Target, the Topo IIA-type catalytic domain of Haloarcula marismortui type 2 DNA topoisomerase 6 subunit A: PDTEEAREQLIDLAADFYDQFADGEVPTMTIPTRTKSNIVFDEDEQVWVYGDRNSTRSAKTISGAEKILKAVYTIDFLSQQLEEDRSSTLRELYYLSESWDLDEAQFNTQDESNNLIEDLEIVSDVKREDFHMRPEESGA

Starting binder, a 116-residue nanobody (VHH): QLQLVESGGGLVQAGGSLRLSCTASGSIFLAGWFRQGPGKEREFVAVIGPLGAITYYVDSVKGRFTISRDNAKNTLYLQMNSLKSEDTAVYYCAALDARDVSRLYWGKGTRVTVSS

Backbone model:
Amino acid sequence: PDTEEAREQLIDLAADFYDQFADGEVPTMTIPTRTKSNIVFDEDEQVWVYGDRNSTRSAKTISGAEKILKAVYTIDFLSQQLEEDRSSTLRELYYLSESWDLDEAQFNTQDESNNLIEDLEIVSDVKREDFHMRPEESGA
Amino acid sequence: QLQLVESGGGLVQAGGSLRLSCTASGSIFLAGWFRQGPGKEREFVAVIGPLGAITYYVDSVKGRFTISRDNAKNTLYLQMNSLKSEDTAVYYCAALDARDVSRLYWGKGTRVTVSS
């Protein structure tokens, strides 16, 4: 039900990177802290939402050439996955990155791909399930 | 150094179509089209992601222009339909080199003239 919203968020993220690249800036992505101190109650909507507060460990930036390549490739991959109505696990994403044309875009570890998906959830306010990321299967 | 060469520009009547191509000398990452009309600043037209899935367009061309890419040929395309006189401009291909994503490379441009 949220596939179209998830796709639009991926497009917005790509545009942010493109605008920064076109201006010659080092692309960054500011991630709000997922702590109780950064969650405020919206009285009108009667829900808890993220505020605009950052902690000393909250502002994670995606910088450096390889990190930006990985982020943008992953964003494009997720959009492709949604369009084709396919799904993948975090482990599958890690191994799929080996097929990407640019070595610098491939993940070096599973933790790296896991952390990127977490960052995308935070920035986009879209849960990984809406990007068609499936949970890993327990055991064999 | 990444080199970009545009082609496909020309003179076309309003309502017509043109297809622009941009061939890169090596692998390209994020890529897009910009244009500069007479007496105007260069403006963004369209961008496409490295796998070709996400595209984004300036509102004035949305629905009329389609960006695409063929990574096997290191080539970027812009299909322009329902052309209007305000689309008259020099169109530039732009791309990021995968090995230096902080630097945006530009082609020399291809001229598109839309006559009324």
């Amino acid at each position: 039900p949220d596939t179209e919203e998830a796709r639009e968020q991926l497009i917005d993220l790509a545009a942010d990177f493109y605008d920064q690249f076109a201006d010659g800036e080092v692309p960054t992505m500011t991630i709000p802290t997922r702590t109780k101190s950064n969650i405020v109650f919206d009285e009108d909507e009667q829900v808890w939402v993220y505020g605009d507060r950052n902690s000393t460990r909250s502002a994670k930036t995606i910088s450096g050439a390889e990190k930006i390549l990985k982020a943008v490739y992953t964003i494009d991959f997720l959009s492709q996955q949604l369009e084709e109505d396919r799904s993948s696990t975090l482990r599958e994403l890690y191994y799929l990155s080996e097929s990407w044309d640019l070595d610098e875009a491939q993940f070096n570890t599973q933790d790296e791909s896991n952390n990127l998906i977490e960052d995308l959830e935070i920035v986009s306010d879209v849960k990984r399930e809406d990007f068609h990321m499936r949970p890993e299967e327990s055991g064999a | 150094q990444l080199q970009l060469v545009e082609s496909g520009g020309g003179l076309v009547q309003a309502g017509g179509s043109l297809r622009l191509s941009c061939t890169a000398s090596g692998s390209i990452f994020l890529a897009g089209w910009f244009r500069q009309g007479p007496g105007k600043e260069r403006e963004f037209v369209a961008v496409i992601g490295p796998l070709g899935a996400i595209t984004y367009y300036v509102d004035s061309v949305k629905g009329r222009f389609t960006i695409s890419r063929d990574n096997a040929k290191n080539t970027l395309y812009l299909q322009m339909n329902s052309l209007k006189s305000e689309d008259t401009a020099v169109y530039y291909c732009a791309a990021l080199d995968a090995r230096d994503v902080s630097r945006l490379y530009w082609g020399k441009g291809t001229r598109v003239t839309v006559s009324s």

The site is mostly helical. Binder Phe29, Leu30 and Pro50 cover a hydrophobic surface formed by target Tyr18, Phe21, Leu69, Val72 and Tyr73, while the backbone of binder residues 51 to 54 hydrogen-bonds to target Asp76. Numbering is sequential along each chain and follows no antibody scheme.

All structures and binding effects here, however plausible, are computed rather than measured. Each mutant makes substitutions in the baseline, the best binder so far, and is compared with it.

## Mutant 1

What do Ala53Ser and Val101Leu do to the starting design?

The pair is predicted to be beneficial and becomes the baseline. Ser53 keeps alanine's backbone bond to target Asp76 and adds hydrogen bonds to target Ser79, Glu83 and the Gln80 backbone, so a small hydroxyl seems to suit this polar patch. Leu101 touches target Ala65 and Leu69, as valine does. Either substitution could be responsible.

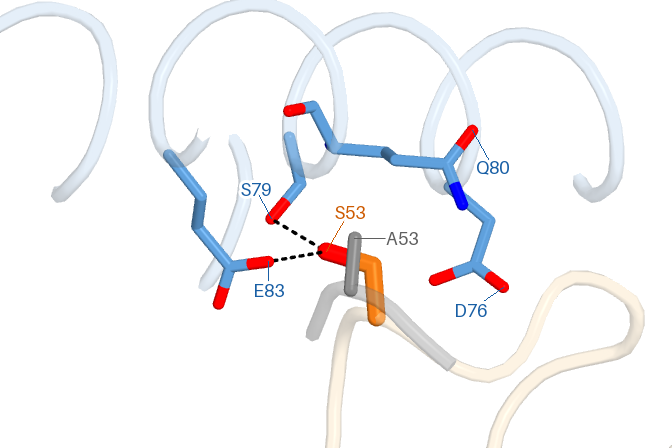
Ala53Ser beside target Asp76, Ser79, Gln80 and Glu83, with the old side chain gray, the new one orange and target residues blue. The close-ups each come from a single predicted structure, whose polar contacts are dashed; some don't hold up in repeat predictions, and the text doesn't count them.

## Mutant 2

How does the binder fare with Phe29His and Gly49Glu?

It scores far below the baseline. Gly49's backbone bond to target Tyr18 gives way to a glutamate pressed against target Asp76, where the negative charges probably repel. His29 also loses phenylalanine's contact with target Val72.

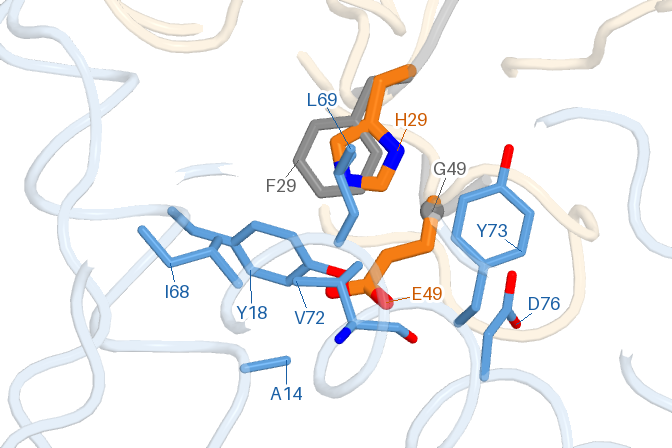
Phe29His and Gly49Glu with target Tyr18, Leu69, Val72, Tyr73 and Asp76.

## Mutant 3

What follows from Ser53Asp with Leu101Met?

The pair is predicted to be neutral, so the baseline stands. Asp53 gains a salt bridge to target Arg7 but sits near the acidic target Asp76 and Glu83, so attraction and repulsion may cancel. Met101 keeps leucine's contacts and reaches target Ala59.

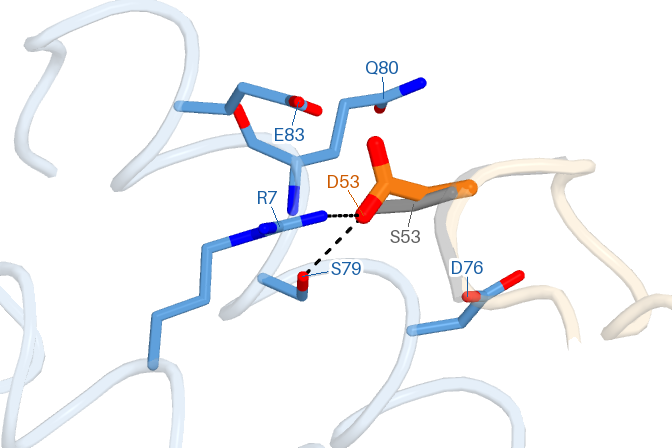
Ser53Asp among target Arg7, Asp76, Ser79, Gln80 and Glu83.

## Mutant 4

How do Phe29Gly and Leu51Phe compare with the baseline?

They score about level with it and are not kept. Glycine gives up the ring's contacts with target Leu69 and Val72 and only grazes Tyr73. Phe51 meets the same target residues as leucine: Tyr73, Asp76, Phe77 and Trp100. Perhaps the larger side chain compensates, or a new hydrogen bond from binder Tyr56 to target Asp19 does.

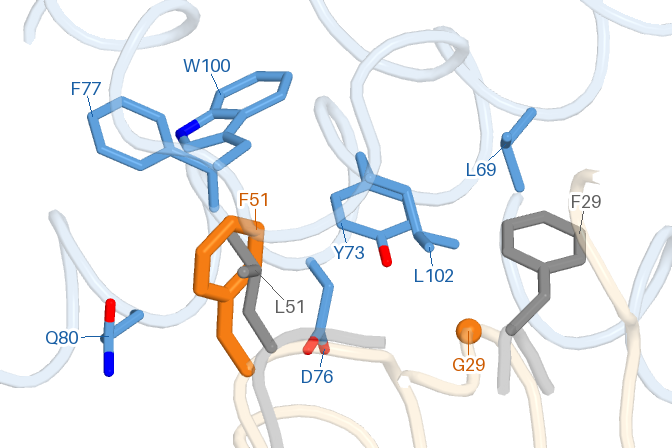
Phe29Gly and Leu51Phe with target Leu69, Tyr73, Phe77 and Trp100.

## Mutant 5

Do Ser53Asn and Ala98Ile help or hurt?

The mutant is predicted to bind more weakly. Asn53 hydrogen-bonds to target Asp76 and Gln80 but loses serine's bonds to target Ser79 and Glu83. That loss may outweigh Ile98's new hydrophobic contacts with target Leu69 and Tyr73.

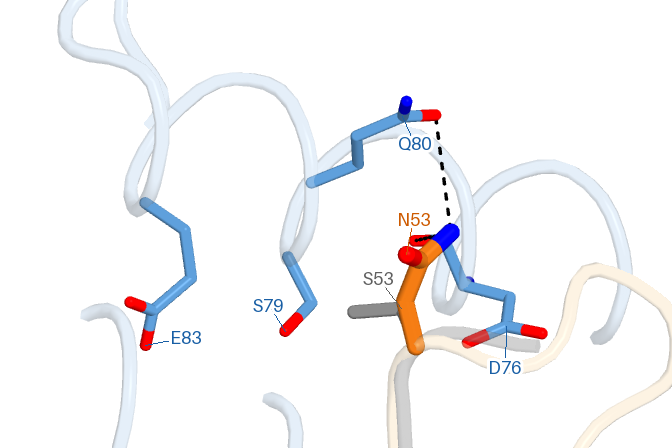
Ser53Asn beside target Asp76, Ser79, Gln80 and Glu83.

## Mutant 6

What happens when Phe29His is paired with Arg99Ser?

This mutant scores above the baseline and replaces it. His29 stays against target Leu69 and Tyr73, trading the Val72 contact for a hydrogen bond to Tyr73. Arg99 has no stable partner and Ser99 only brushes target Asp103, so contacts say little about its role. Histidine's acceptance here points to Gly49Glu as the likely problem in mutant 2.

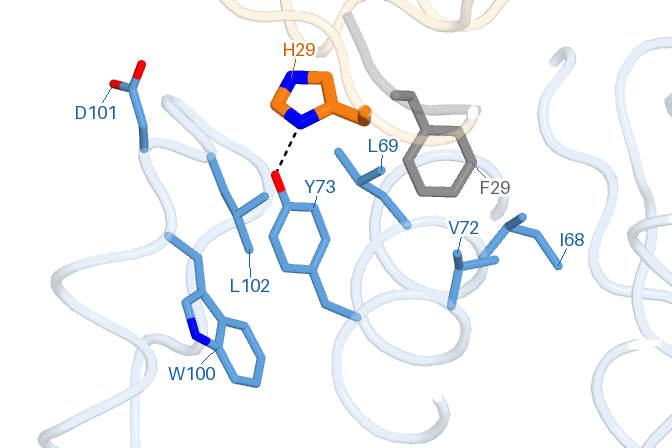
Phe29His with target Leu69, Val72 and Tyr73.

## Mutant 7

What is the effect of Pro50Ile with Ala94Thr?

It is predicted to be strongly deleterious. Pro50 rests against target Val72, Tyr73 and Asp76, whereas isoleucine touches target Leu69 and Tyr73. Proline's rigid ring may shape the loop that wraps Asp76. Position 94 has almost no target contact in either form, though threonine could act through the nanobody's fold.

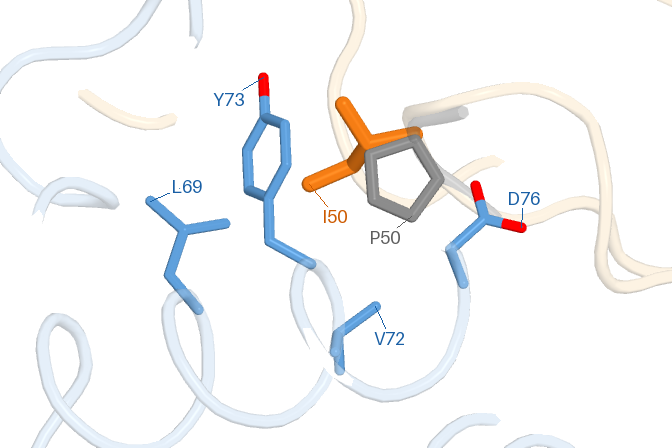
Pro50Ile with target Leu69, Val72, Tyr73 and Asp76.

## Mutant 8

Where do Ala31His and Ile54Val leave the design?

It is expected to be a much weaker binder. Ile54 nestles among target Leu10, Ile11, Ala14 and Tyr18. Of these, valine retains only Ile11, and the backbone bond to Tyr18 goes too, suggesting that the shorter side chain underfills the pocket. His31 finds no lasting partner and may share the blame.

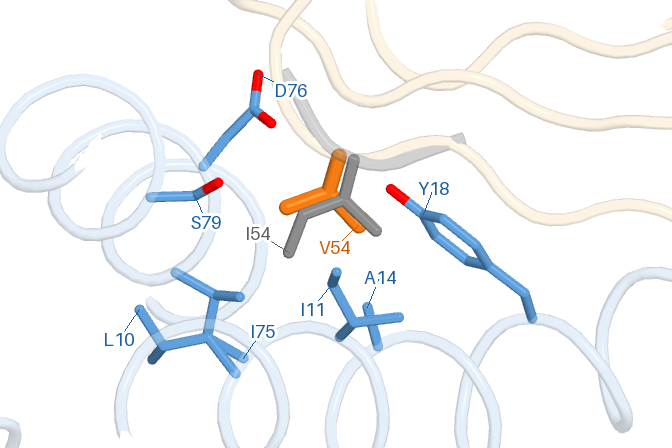
Ile54Val with target Leu10, Ile11, Ala14, Tyr18 and Asp76.

## Mutant 9

How does the interface respond to Ser53Gly and Leu101Ile?

The mutant scores far below the baseline. Gly53 makes backbone bonds to target Asp76 and Ser79 but has no hydroxyl for target Glu83, and the links to target Arg7 and Gln80 vanish. Ile101, branched closer to the backbone than leucine, keeps target Ala65 but loses Leu69. Both losses plausibly matter.

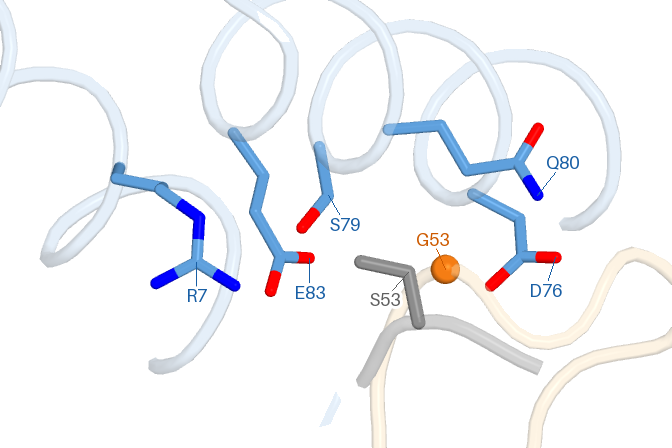
Ser53Gly among target Arg7, Asp76, Ser79, Gln80 and Glu83.

## Mutant 10

What do His29Tyr and Ile48Trp bring?

The mutant is predicted to bind far more weakly, and its pose shifts. Tyr29 leaves target Leu69 and Tyr73 for the target loop residues Asp101 and Leu102. Ile48 only skims target Tyr18 and Trp48 has no stable target contact, so its bulk may instead disturb the nanobody itself.

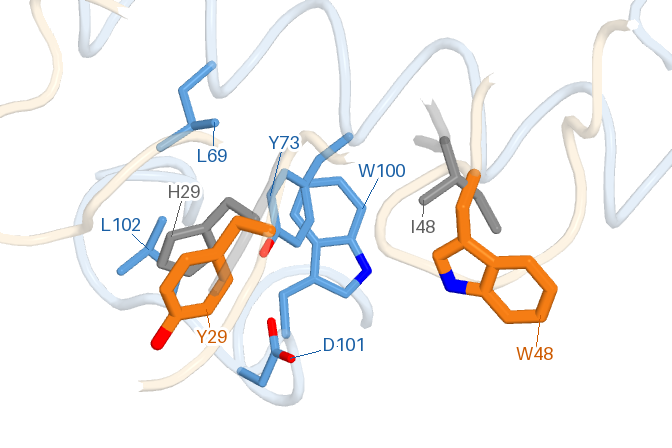
His29Tyr and Ile48Trp with target Leu69, Tyr73, Asp101 and Leu102.

## Mutant 11

What comes of combining Leu30Ile and Leu101Val?

The combination is predicted to be strongly deleterious. Ile30 keeps leucine's contacts with target Tyr18, Phe21 and Val72 and adds Phe17, which does not explain the drop. Likelier contributors are Val101's loss of target Leu69 and the broken backbone bond between binder Ile54 and target Tyr18.

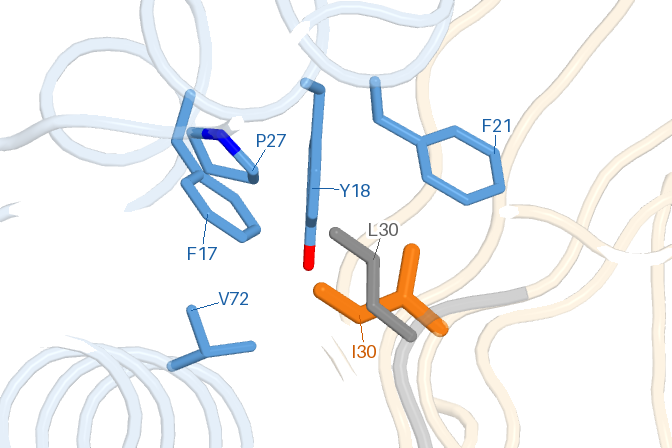
Leu30Ile with target Phe17, Tyr18, Phe21 and Val72.

## Mutant 12

How do Ala31Val and Ser53Arg score together?

They score far below the baseline. Arg53 forms salt bridges with target Glu83 and Glu84 but gives up serine's hydrogen bonds to target Arg7, Ser79 and Gln80. Nearby, binder Leu51 loses its backbone bond to target Gln80 and its contact with Trp100, so the long side chain may unsettle the loop. Val31, like alanine, only grazes target Phe21.

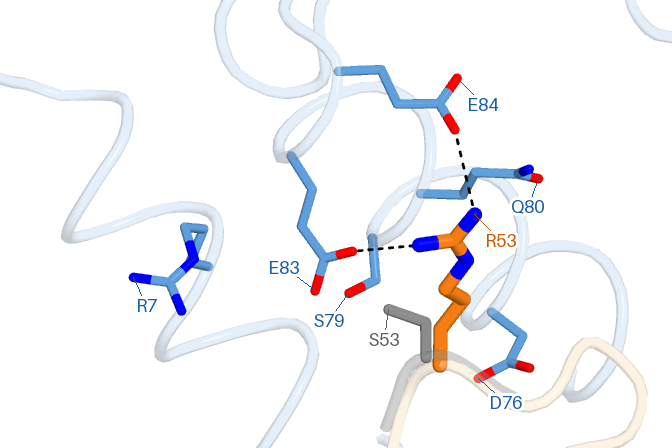
Ser53Arg with target Arg7, Gln80, Glu83 and Glu84.

## Mutant 13

What should be expected of Leu51His with Ile54Val?

This is expected to be a much weaker binder. His51 keeps leucine's neighbors but puts a polar ring on a largely aromatic patch and loses the backbone bond to target Gln80. Val54 again lets go of target Leu10, Ala14 and Tyr18. The echo of mutant 8 casts suspicion on valine, though neither mutant isolates it.

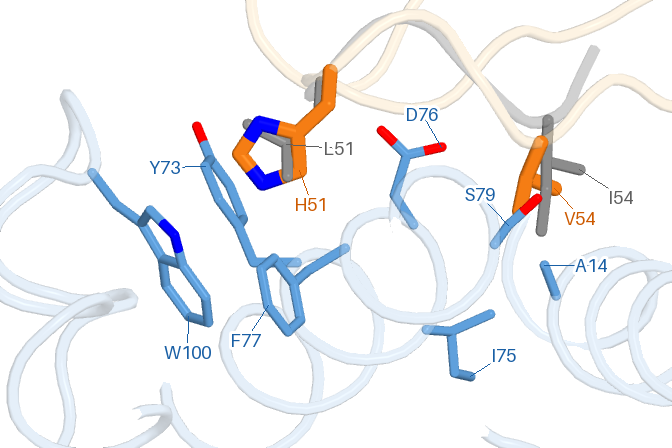
Leu51His and Ile54Val with target Ala14, Tyr73, Asp76, Phe77 and Trp100.

## Mutant 14

How does Ser53Arg fare alongside Ala31Ser?

The mutant is predicted to bind more weakly than the baseline. Arg53 again exchanges serine's hydrogen bonds for salt bridges, while Ser31 hardly reaches target Phe21. The drop is smaller than in mutant 12, perhaps because binder Leu51 stays against target Trp100 and binder Ile54 against target Tyr18.

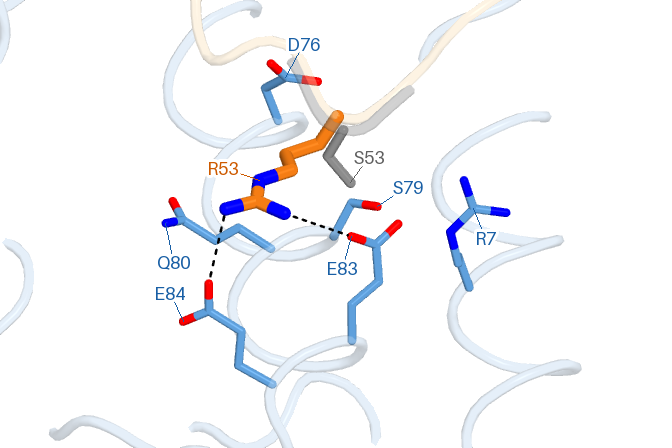
Ser53Arg beside target Asp76, Ser79, Glu83 and Glu84.

## Mutant 15

What results from Pro50Leu and Ser53Met?

The pair is predicted to be strongly deleterious. The mutant cannot be placed reliably on the target, so its contacts are unknown. Removing both the proline beside target Val72 and the hydroxyl bonded to target Ser79 and Glu83 may cost the loop its shape.

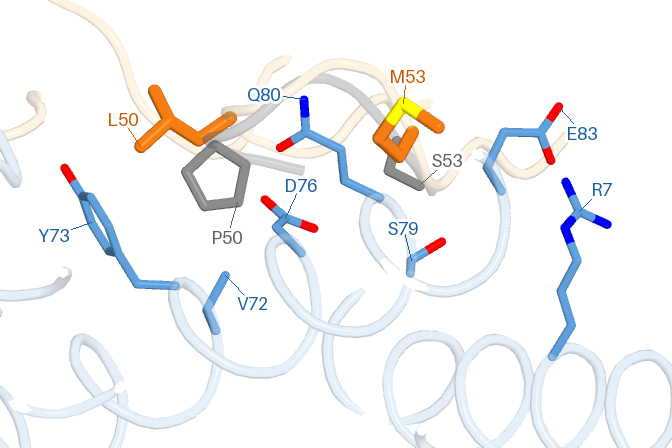
Pro50Leu and Ser53Met with target Val72, Tyr73, Asp76, Ser79 and Glu83.

## Mutant 16

Which way do His29Val and Ser53His move the design?

It scores far below the baseline. Val29 still touches target Leu69 but loses both the contact and the hydrogen bond with target Tyr73. His53 bonds to target Asp76 and Gln80 but no longer to Arg7, Ser79 or Glu83, suggesting that a ring fits poorly in serine's place.

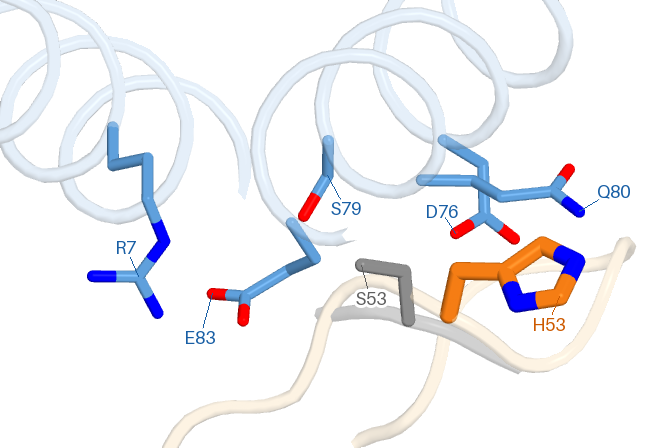
Ser53His among target Arg7, Asp76, Ser79, Gln80 and Glu83.

## Mutant 17

What do the charged substitutions Leu51Arg and Leu104Glu do?

The mutant is predicted to bind far more weakly, and no trustworthy bound arrangement emerges. In the baseline, Leu51 lies against target Tyr73, Phe77 and Trp100, and Leu104 against target Phe21, Gly24, Glu25 and Val26. Burying charges on these surfaces is probably costly, and the new glutamate may also repel target Glu25.

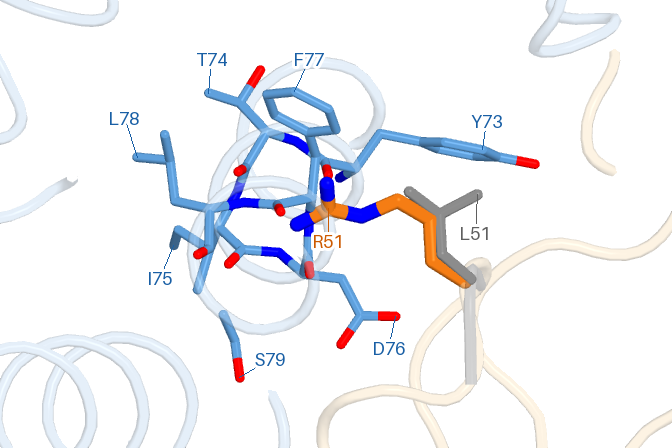
Leu51Arg laid onto the earlier design's pose, with target Tyr73, Asp76 and Phe77.

## Mutant 18

How does the design respond to His29Phe with Leu96Gln?

It is expected to be a stronger binder and becomes the baseline. Phe29 gives up histidine's hydrogen bond but touches target Val72 and Leu102 as well as Leu69 and Tyr73. Position 96 moves from target Pro27 to Phe21, while binder Leu101 picks up Pro27. Since Phe29 and His29 each appear in an improved mutant, their partner substitutions may matter, though neither is tested alone.

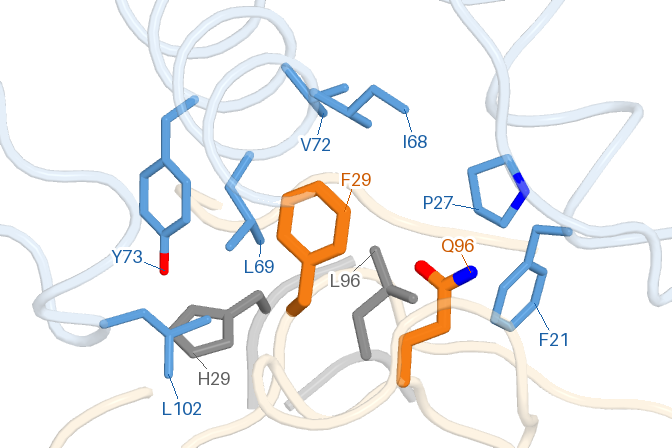
His29Phe and Leu96Gln with target Phe21, Pro27, Leu69, Val72, Tyr73 and Leu102.

## The resulting design

Mutant 18 is the best design overall: QLQLVESGGGLVQAGGSLRLSCTASGSIFLAGWFRQGPGKEREFVAVIGPLGSITYYVDSVKGRFTISRDNAKNTLYLQMNSLKSEDTAVYYCAAQDASDLSRLYWGKGTRVTVSS

It carries Ala53Ser, Leu96Gln, Arg99Ser and Val101Leu, with position 29 back at phenylalanine. It scores far above the starting design, and its interface is predicted with confidence.

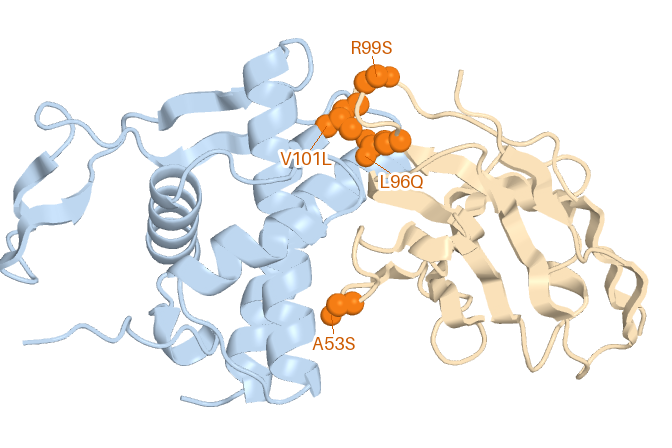
The final complex, with the target pale blue, the binder pale orange and side chains that differ from the start as orange spheres.

## What this target wants

The predictions favor a binder whose residues 49 to 54 wrap target Asp76 with backbone hydrogen bonds. That loop does best with glycine at 49, proline at 50, a hydrophobic side chain at 51 against target Phe77 and Trp100, and isoleucine at 54 reaching target Leu10, Ala14 and Tyr18. Position 53 favors a small polar side chain, with serine bonding to target Ser79 and Glu83.

Around the loop, the predictions favor phenylalanine or histidine at 29 against target Tyr73, leucine at 30 against target Tyr18 and Phe21, and leucine at 101 against target Ala65 and Leu69. Binder Gln96 and Ser99 accompany gains, with less certain roles.

Because substitutions come in pairs, the warnings are inferences. The predictions disfavor an acid at binder position 49, replacing Pro50, charges at 51 and 104, bulk at 48, glycine or large side chains at 53, and shortening Ile54. No mutant that gains a salt bridge at 53 scores above its baseline, so close fit there appears to count for more than added charge.